User: How does a binder grip a site where acidic side chains sit beside exposed hydrophobic ones? It has to cover the greasy surface without leaving buried charges unpaired. My target is a DUF1508 domain-containing protein from Actinomycetes, and my binder is a nanobody.

Target: MHFQLFADAAPGHIRWRLLSGNRREIGRSVASYADADECRVHINLMLAQLPLMTTRVVRASSSSWSWEMLLGTQLTVISGRRFDRQIRCAQALALFRELAPEAVIHPAVMPALARRGGGERVALLPARAGAVRLGRALR

Starting nanobody: DVQLVESGGGVVQPGGSLRLSCVASGYSISRLTMGWYRQAPGKEREKVAHILGFGYTNYADSAKGRFTISRDESKNTVYLQMNSLRPEDTAAYYCRALPFFSSDPYWGQGTLVTVSS

Folding the sequences together gives this model.
């Protein structure tokens, strides 16, 4: 059981996810961060605030469920997958709360991945830690 | 809403020093990840330094050993002490604030630093 840092599809968008011993994703951050150090610190902030968070199991579609954690009104952690049964979703949430405090943080940042035609996975260009790209909409 | 006001920019000779200040209002910096970014003409904005939760600091390679980020929670202020300045440090310097668990940073208006002989 460990936290894995990974790049979202854009530079400077590092997120974390909690992986089980069989590498199933249990949960992930809602927010993304500019670099790995910022992301790692926010894992620790999440763990410190965990006793104050509320949880809910929500219907994600007509046939699927997901779970959420909130600090006050702020969405903080979400399930990284959908569940076909509410009870399995609730069990995954309970597992997250139980095991996240004992998980180690893997130091490597996984590159962003995209699927090629035919379903194969291909690494995108790596996210550049510390780089921030701002749109032209800034005055 | 968070408002950030930078100050302390100016013109300095190579080898000189400047201290930038960023005063935050509308939010306690104890609940923010604070940082400094810079943008030179014709270049993309880049990280200079972050000061994160529990006082952890992180620096871009170009800043290590020369720049120091710090904060004073009683003044709701973050500082960037810049020493041994070089012409390539010439840029607009921006304060950045990120509320915990948010992906949506706030930015200051910037303060200009010019290093020239």
């Amino acid at each position: 059981m460990h936290f894995q840092l990974f790049a979202d599809a854009a530079p400077g968008h590092i997120r974390w996810r909690l992986l089980s011993g069989n590498r199933r994703e249990i949960g992930r951050s809602v927010a993304s961060y500019a670099d790995a150090d910022e992301c790692r610190v926010h894992i620790n902030l999440m763990l410190a605030q965990l006793p104050l968070m509320t949880t809910r199991v929500v219907r994600a579609s007509s046939s699927s469920w997901s779970w959420e954690m909130l600090l006050g009104t702020q969405l903080t952690v979400i399930s990284g997958r959908r569940f076909d049964r509410q009870i399995r979703c609730a069990q995954a949430l309970a597992l997250f709360r139980e095991l996240a405090p004992e998980a180690v943080i893997h130091p490597a940042v996984m590159p962003a991945l995209a699927r090629r035609g035919g379903g194969e996975r291909v690494a995108l260009l790596p996210a550049r830690a510390g780089a921030v790209r701002l749109g032209r909409a800034l005055r | 809403d968070v408002q950030l006001v930078e100050s302390g920019g100016g013109v300095v000779q190579p080898g000189g020093s400047l201290r930038l200040s960023c005063v935050a209002s509308g939010y306690s910096i104890s609940r923010l990840t604070m940082g400094w970014y810079r943008q030179a003409p014709g270049k993309e904005r880049e990280k200079v330094a972050h000061i994160l939760g529990f006082g952890y600091t992180n620096y871009a390679d170009s800043a290590k050993g020369r720049f120091t980020i710090s904060r004073d929670e009683s003044k709701n202020t973050v500082y960037l002490q810049m020493n041994s300045l070089r012409p390539e440090d010439t840029a607009a310097y921006y304060c950045r604030a990120l509320p915990f668990f948010s992906s949506d940073p706030y930015w200051g208006q910037g303060t200009l630093v010019t290093v020239s002989s």

Reply: The structures and binding effects here all come from computation, not measurement. Residues are numbered sequentially along each chain, not by an antibody scheme. Each mutant is compared with the parent sequence, meaning the best design so far.

User: Binder Leu98, in CDR3, rests against target Tyr33. Does Leu98 to Ala bring stronger binding?

Reply: No, predicted binding weakens, and the parent sequence stays. The mutant has no reliable bound arrangement. Alanine is probably too short to cover the tyrosine ring.

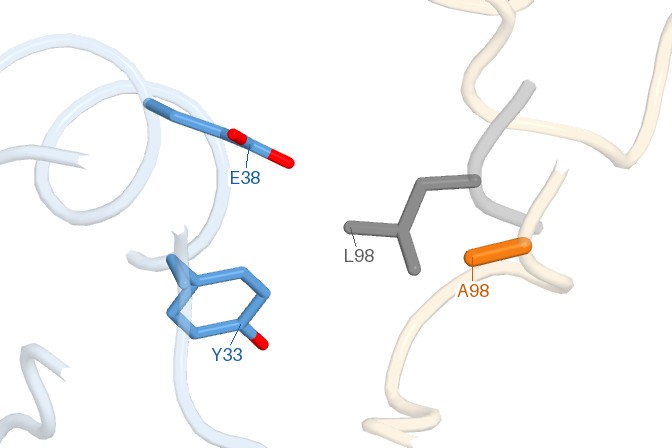
Binder Leu98 to Ala near target Tyr33 and Glu38, with the old side chain gray, the new one orange and target residues blue. Throughout, dashed lines are the polar contacts of just the one model drawn; some don't hold up in repeat predictions, and the text doesn't count them.

User: In CDR3, Arg96 forms a salt bridge with target Glu38, while Ser102 grazes target Ala31, Ser32 and Tyr33. With Arg96 to Thr and Ser102 to Gly, does the binder hold on as well?

Reply: No, it is predicted to hold on far less well, and cannot be placed with confidence. Losing the charge pair is a plausible cause, though glycine may also loosen the loop.

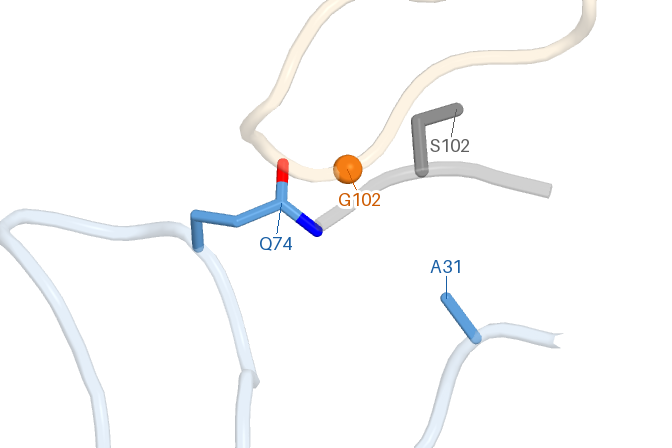
Binder Ser102 to Gly, overlaid on the earlier pose, near target Ala31 and Gln74.

User: I'm thinking about Leu52 to Phe in CDR2, where the leucine contacts target Val41. Worth it?

Reply: Probably, yes. A large gain in binding is predicted, and this becomes the parent sequence. Phenylalanine keeps the contact with target Val41 and adds Glu38, so its broad ring probably covers more of that helix.

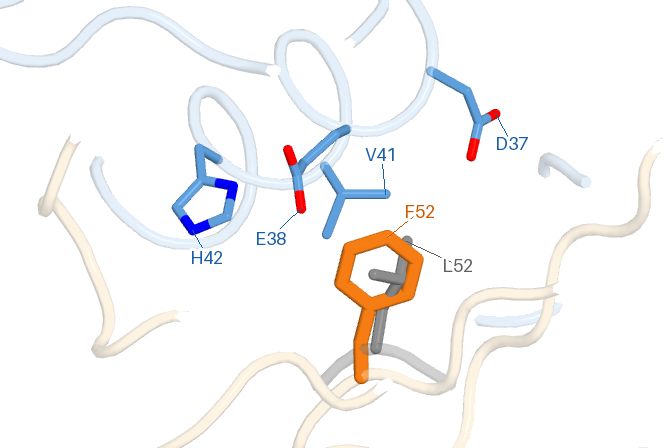
Binder Leu52 to Phe, with the old binder overlaid on the new pose, near target Asp37, Glu38, Val41 and His42.

User: CDR2's Tyr56 leans on target Val41, and CDR3's Ser103 hydrogen-bonds to the backbone of target Ser32. Do Tyr56 to Thr and Ser103 to Lys strengthen binding?

Reply: No, computed binding weakens sharply, with no dependable pose. Threonine offers less packing surface, and lysine seems too long to replace serine's hydrogen bond. Either could be responsible.

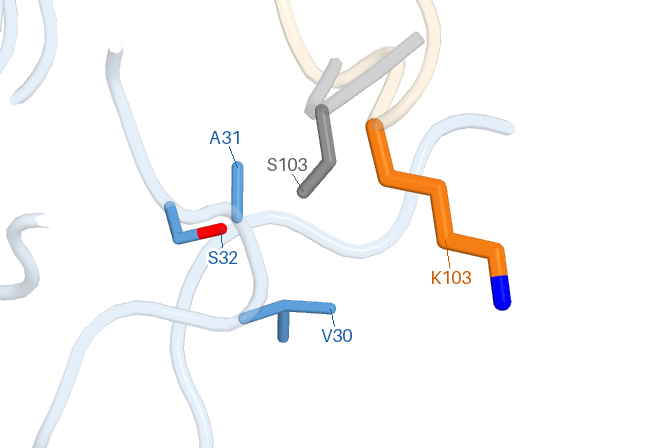
Binder Ser103 to Lys, overlaid on the earlier pose, near target Val30, Ala31 and Ser32.

User: With only Ser103 to Asp, at that same backbone contact, does the binder hold on as before?

Reply: No, its predicted hold is much weaker, and its placement is uncertain. Unlike serine, charged aspartate cannot donate a side-chain hydrogen bond and is costly to bury, which may explain the loss.

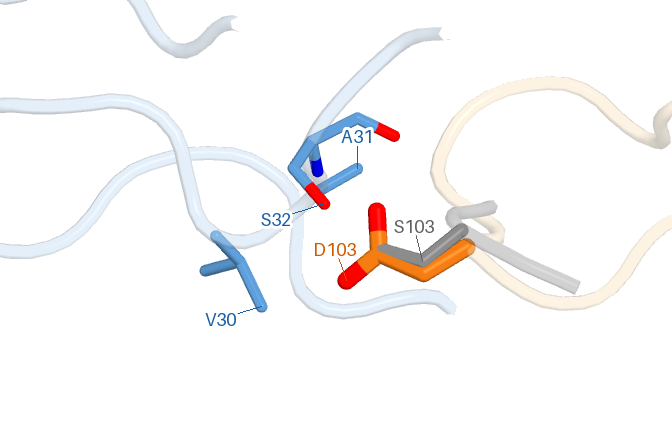
Binder Ser103 to Asp, overlaid on the earlier pose, near target Val30, Ala31 and Ser32.

User: Are binder Tyr56 to Trp and Ser102 to Ala worth making? The tyrosine meets target Val41, and the serine skims target Ala31 through Tyr33.

Reply: Probably not; binding is predicted to fall steeply. Tryptophan still meets target Val41, and alanine still brushes target Ala31 and Ser32. Such similar contacts don't explain the drop.

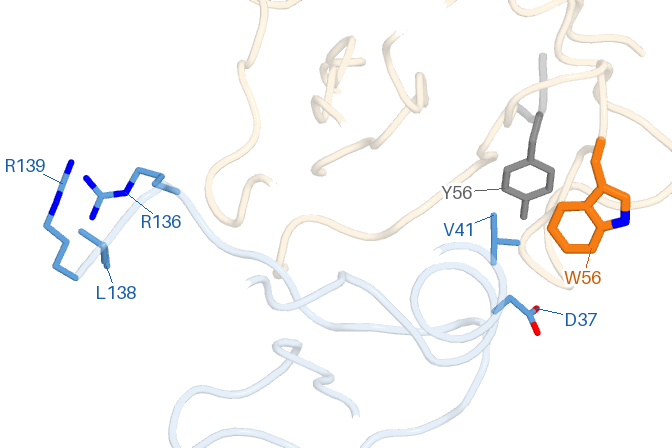
Binder Tyr56 to Trp near target Asp37, Val41, Arg136, Leu138 and Arg139.

User: CDR2's Asn58 lies against target Asp37. Does Asn58 to Asp, with Ser102 to Gly at the binder's lightly touching serine, improve binding?

Reply: No, modelled binding is far weaker, and no convincing complex emerges. The new carboxylate may repel target Asp37, but its effect can't be separated from the glycine's.

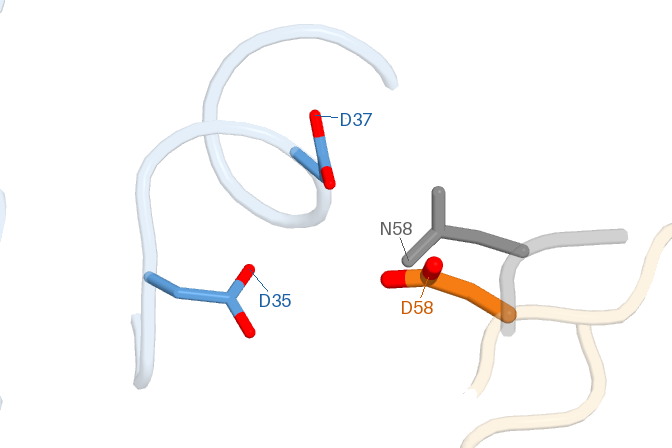
Binder Asn58 to Asp near target Asp35 and Asp37.

User: Binder Phe52 covers target Glu38 and Val41. CDR3's Phe101 nestles among target Leu45, Met46, Met53, Leu71 and Thr76, with a backbone hydrogen bond to target Gln74. Does the hold stay as good with Phe52 to Asn and Phe101 to Asn?

Reply: No, it is expected to be far poorer. No trustworthy pose is found, and small polar amides are probably poor substitutes for rings on this largely hydrophobic surface.

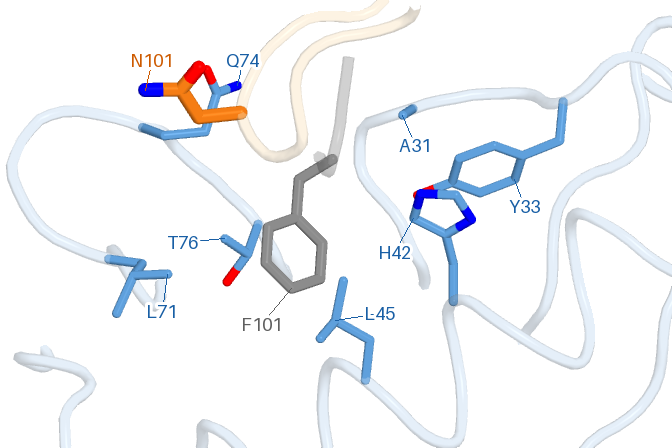
Binder Phe101 to Asn, overlaid on the earlier pose, near target Ala31, Tyr33, His42, Leu45, Leu71, Gln74 and Thr76.

User: In CDR2, His50 grazes target Asp35 and Glu38, and Phe54 just reaches target Val41. Are His50 to Asn and Phe54 to Val worthwhile?

Reply: Probably not; binding is predicted to fall. Asparagine only brushes target Glu38, valine finds no lasting contact, and binder Phe52 loses its packing against target Glu38. The larger original residues may help position that ring.

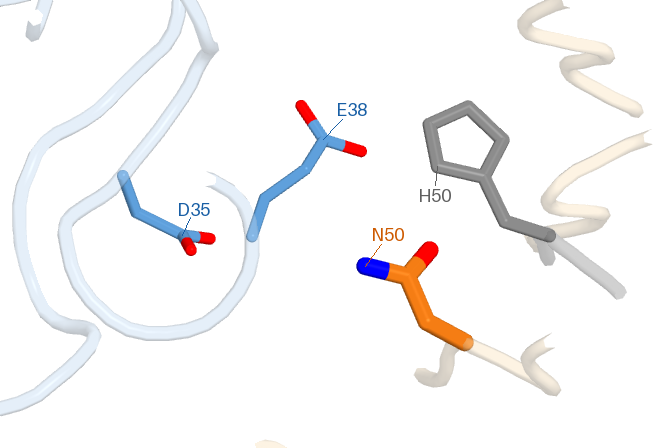
Binder His50 to Asn near target Asp35 and Glu38.

User: Do binder Tyr56 to Met, beside target Val41, and Phe101 to Gln, in the hydrophobic patch around target Met46, give stronger binding?

Reply: No, predicted binding weakens greatly, leaving the pose unresolved. Glutamine's polar end probably suits that patch badly, and losing the tyrosine ring may add to the cost.

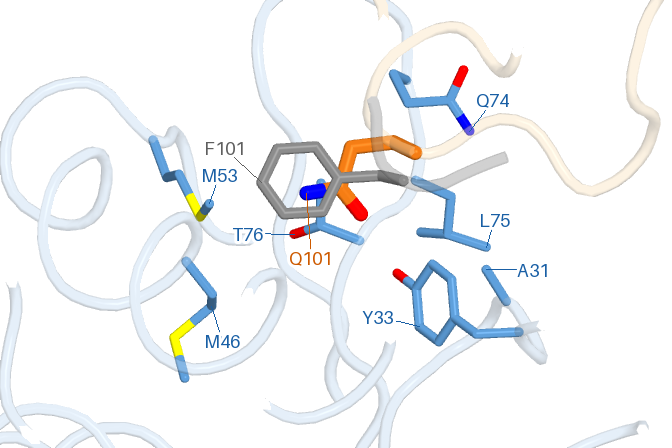
Binder Phe101 to Gln, overlaid on the earlier pose, near target Ala31, Tyr33, Met46, Met53, Gln74, Leu75 and Thr76.

User: CDR3's Phe100 sits against target Leu45. Does the Phe100 to Gly mutant hold on as well?

Reply: No, far less well in the predictions, with no clear docking position. Glycine removes the side chain and frees the backbone, which could unsettle neighbouring binder Phe101.

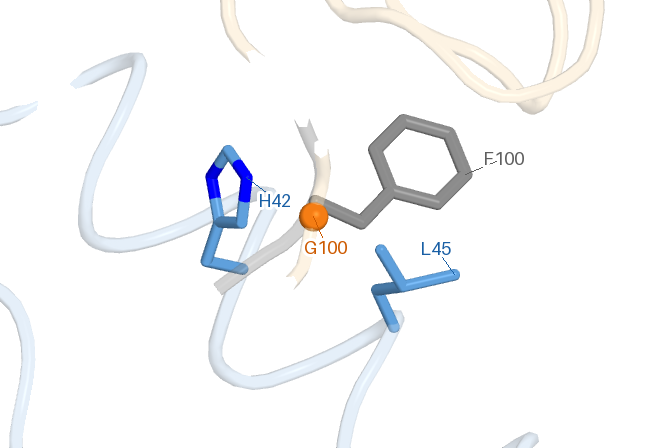
Binder Phe100 to Gly, overlaid on the earlier pose, near target His42 and Leu45.

User: How about binder Phe52 to Asn alone, over target Glu38 and Val41? Worth it?

Reply: Probably not; a large loss of binding is predicted. The bound geometry is uncertain, but this substitution is enough by itself, probably because it gives up the ring's broad contact.

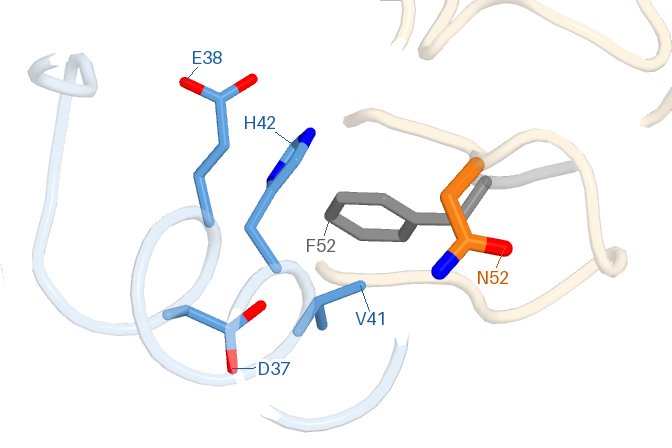
Binder Phe52 to Asn, overlaid on the earlier pose, near target Asp37, Glu38, Val41 and His42.

User: Does binding strengthen with binder His50 to Asp, at the edge of target Asp35 and Glu38, plus Phe52 to Leu, over target Glu38 and Val41?

Reply: No, computed binding drops sharply. Leucine retains only target Val41, undoing the earlier gain, while aspartate sits close to both target acids and probably adds repulsion.

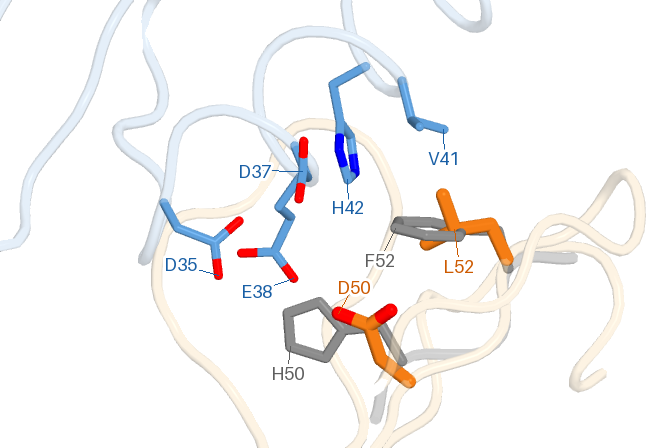
Binder His50 to Asp and Phe52 to Leu near target Asp35, Asp37, Glu38, Val41 and His42.

User: In the parent sequence, Tyr56 contacts target Val41, and Leu98 contacts target Tyr33 and Glu38. With Tyr56 to Asn and Leu98 to Arg, is the hold as good?

Reply: No, it is predicted to be much worse. Arginine keeps leucine's partners and adds a salt bridge to target Glu38, while asparagine scarcely reaches target Val41. Lost packing, or the cost of burying arginine, may outweigh the new charge pair.

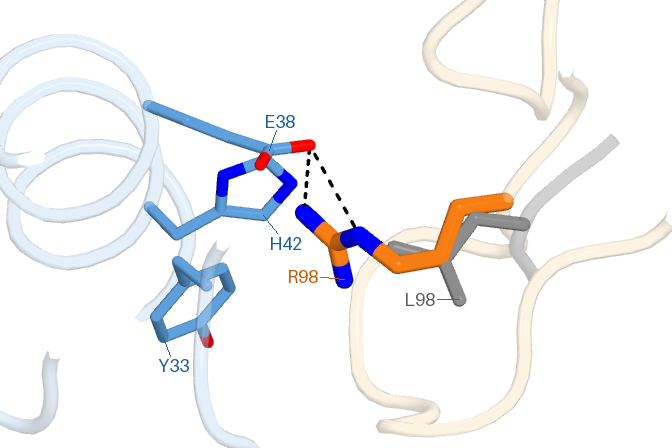
Binder Leu98 to Arg near target Tyr33, Glu38 and His42.

User: Binder Ser102 only skims target Ala31 through Tyr33. Is Ser102 to Leu worth it?

Reply: Probably not; binding is expected to fall a long way. Leucine settles against target Gln74, and binder Thr33 in CDR1 gains a hydrogen bond to target His42. Those contacts don't account for the loss; perhaps the loop tolerates bulk poorly here.

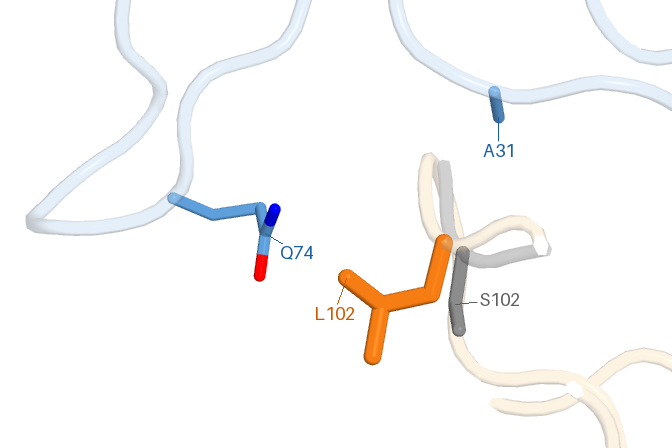
Binder Ser102 to Leu near target Ala31 and Gln74.

User: Does binder Phe101 to Leu, in the patch spanning target Leu45, Met46, Met53, Leu71 and Thr76, bring stronger binding?

Reply: No, modelled binding is far weaker. Leucine keeps target Met46, Leu71 and Thr76 but loses Leu45 and Met53, and its backbone bonds to target His42 instead of Gln74. Binder Ser103 also loses its hydrogen bond to target Ser32. The patch apparently needs size and shape as well as hydrophobicity.

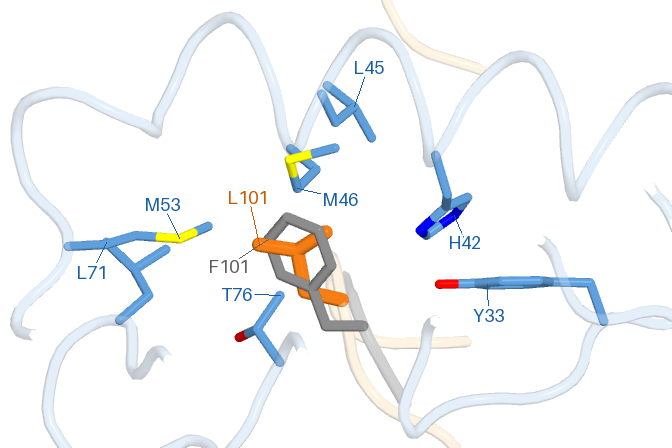
Binder Phe101 to Leu near target Tyr33, His42, Leu45, Met46, Met53, Leu71 and Thr76.

User: CDR2's Gly53 has no consistent target contact, and binder Phe100 rests on target Leu45. With Gly53 to Val and Phe100 to Ile, does the binder hold on as well?

Reply: Yes, and it is predicted to hold even better, so both enter the parent sequence. Valine meets target Leu45, isoleucine lightly touches target His42 and Leu45, and binder Phe101 gains contact with target His42. Valine may take over some of the old ring's packing, though neither substitution is seen alone.

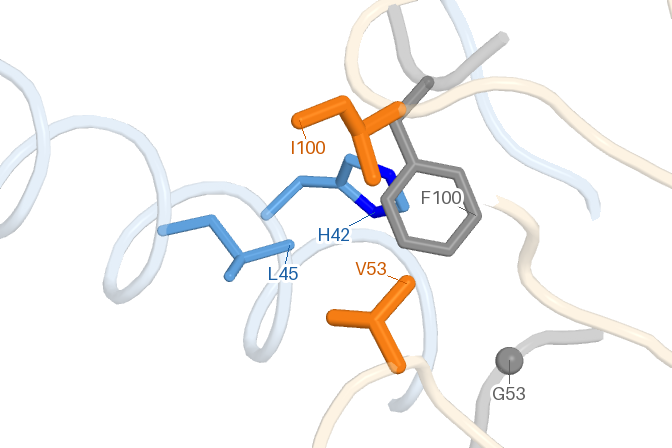
Binder Gly53 to Val and Phe100 to Ile near target His42 and Leu45.

User: Binder Asn58 touches and hydrogen-bonds to target Asp37, while CDR3's Asp104 has no stable target partner. Are Asn58 to Ser and Asp104 to Tyr worth it?

Reply: Probably, yes. A gain in binding is predicted, and both are carried forward. Serine keeps the same interactions with target Asp37, and tyrosine finds no steady partner either, so the contacts leave the gain unexplained.

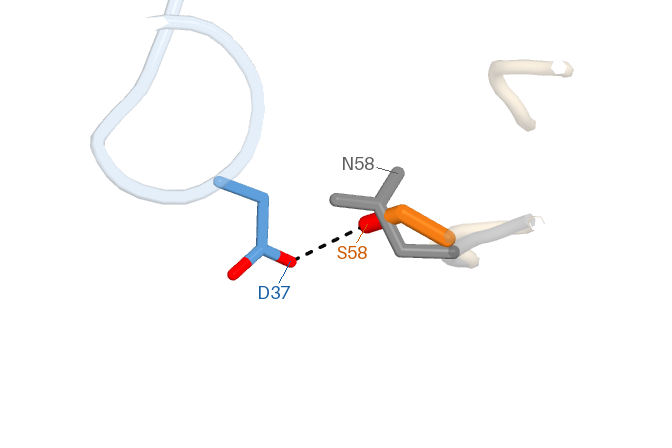
Binder Asn58 to Ser, with the old binder overlaid on the new pose, near target Asp37.

User: Which design comes out best overall?

Reply: The one combining Leu52 to Phe, Gly53 to Val, Asn58 to Ser, Phe100 to Ile and Asp104 to Tyr. It is predicted to bind far better than the starting nanobody, with a confidently modelled interface.

Final nanobody: DVQLVESGGGVVQPGGSLRLSCVASGYSISRLTMGWYRQAPGKEREKVAHIFVFGYTSYADSAKGRFTISRDESKNTVYLQMNSLRPEDTAAYYCRALPIFSSYPYWGQGTLVTVSS

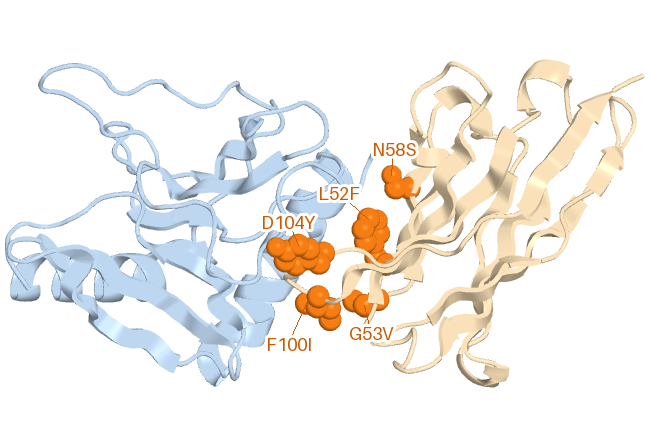
The final complex, with the target pale blue, the binder pale orange and side chains that differ from the start as orange spheres.

User: So what does this target want from a binder?

Reply: The predictions favor aromatic rings at binder positions 52 and 101, the first over target Glu38 and Val41, the second in the hydrophobic patch around target Met46. Beside them, binder Leu98 covers target Tyr33, binder Val53 and Phe54 cover target Leu45, and binder Tyr56 meets target Val41, although that tyrosine is never changed alone.

For polar partners, the favored design pairs binder Arg96 with target Glu38 and framework Lys47 with target Asp35. Small hydroxyl side chains supply hydrogen bonds, from binder Ser58 to target Asp37 and from binder Ser103 to the target's Ser32 backbone.

In the binder, the predictions argue against shrinking Phe52, Leu98 or Phe101, and against glycine at 100, leucine at 102 or aspartate at 103. Acids at 50 or 58, facing the target's own carboxylates, also look unfavorable, though that evidence comes only from paired substitutions.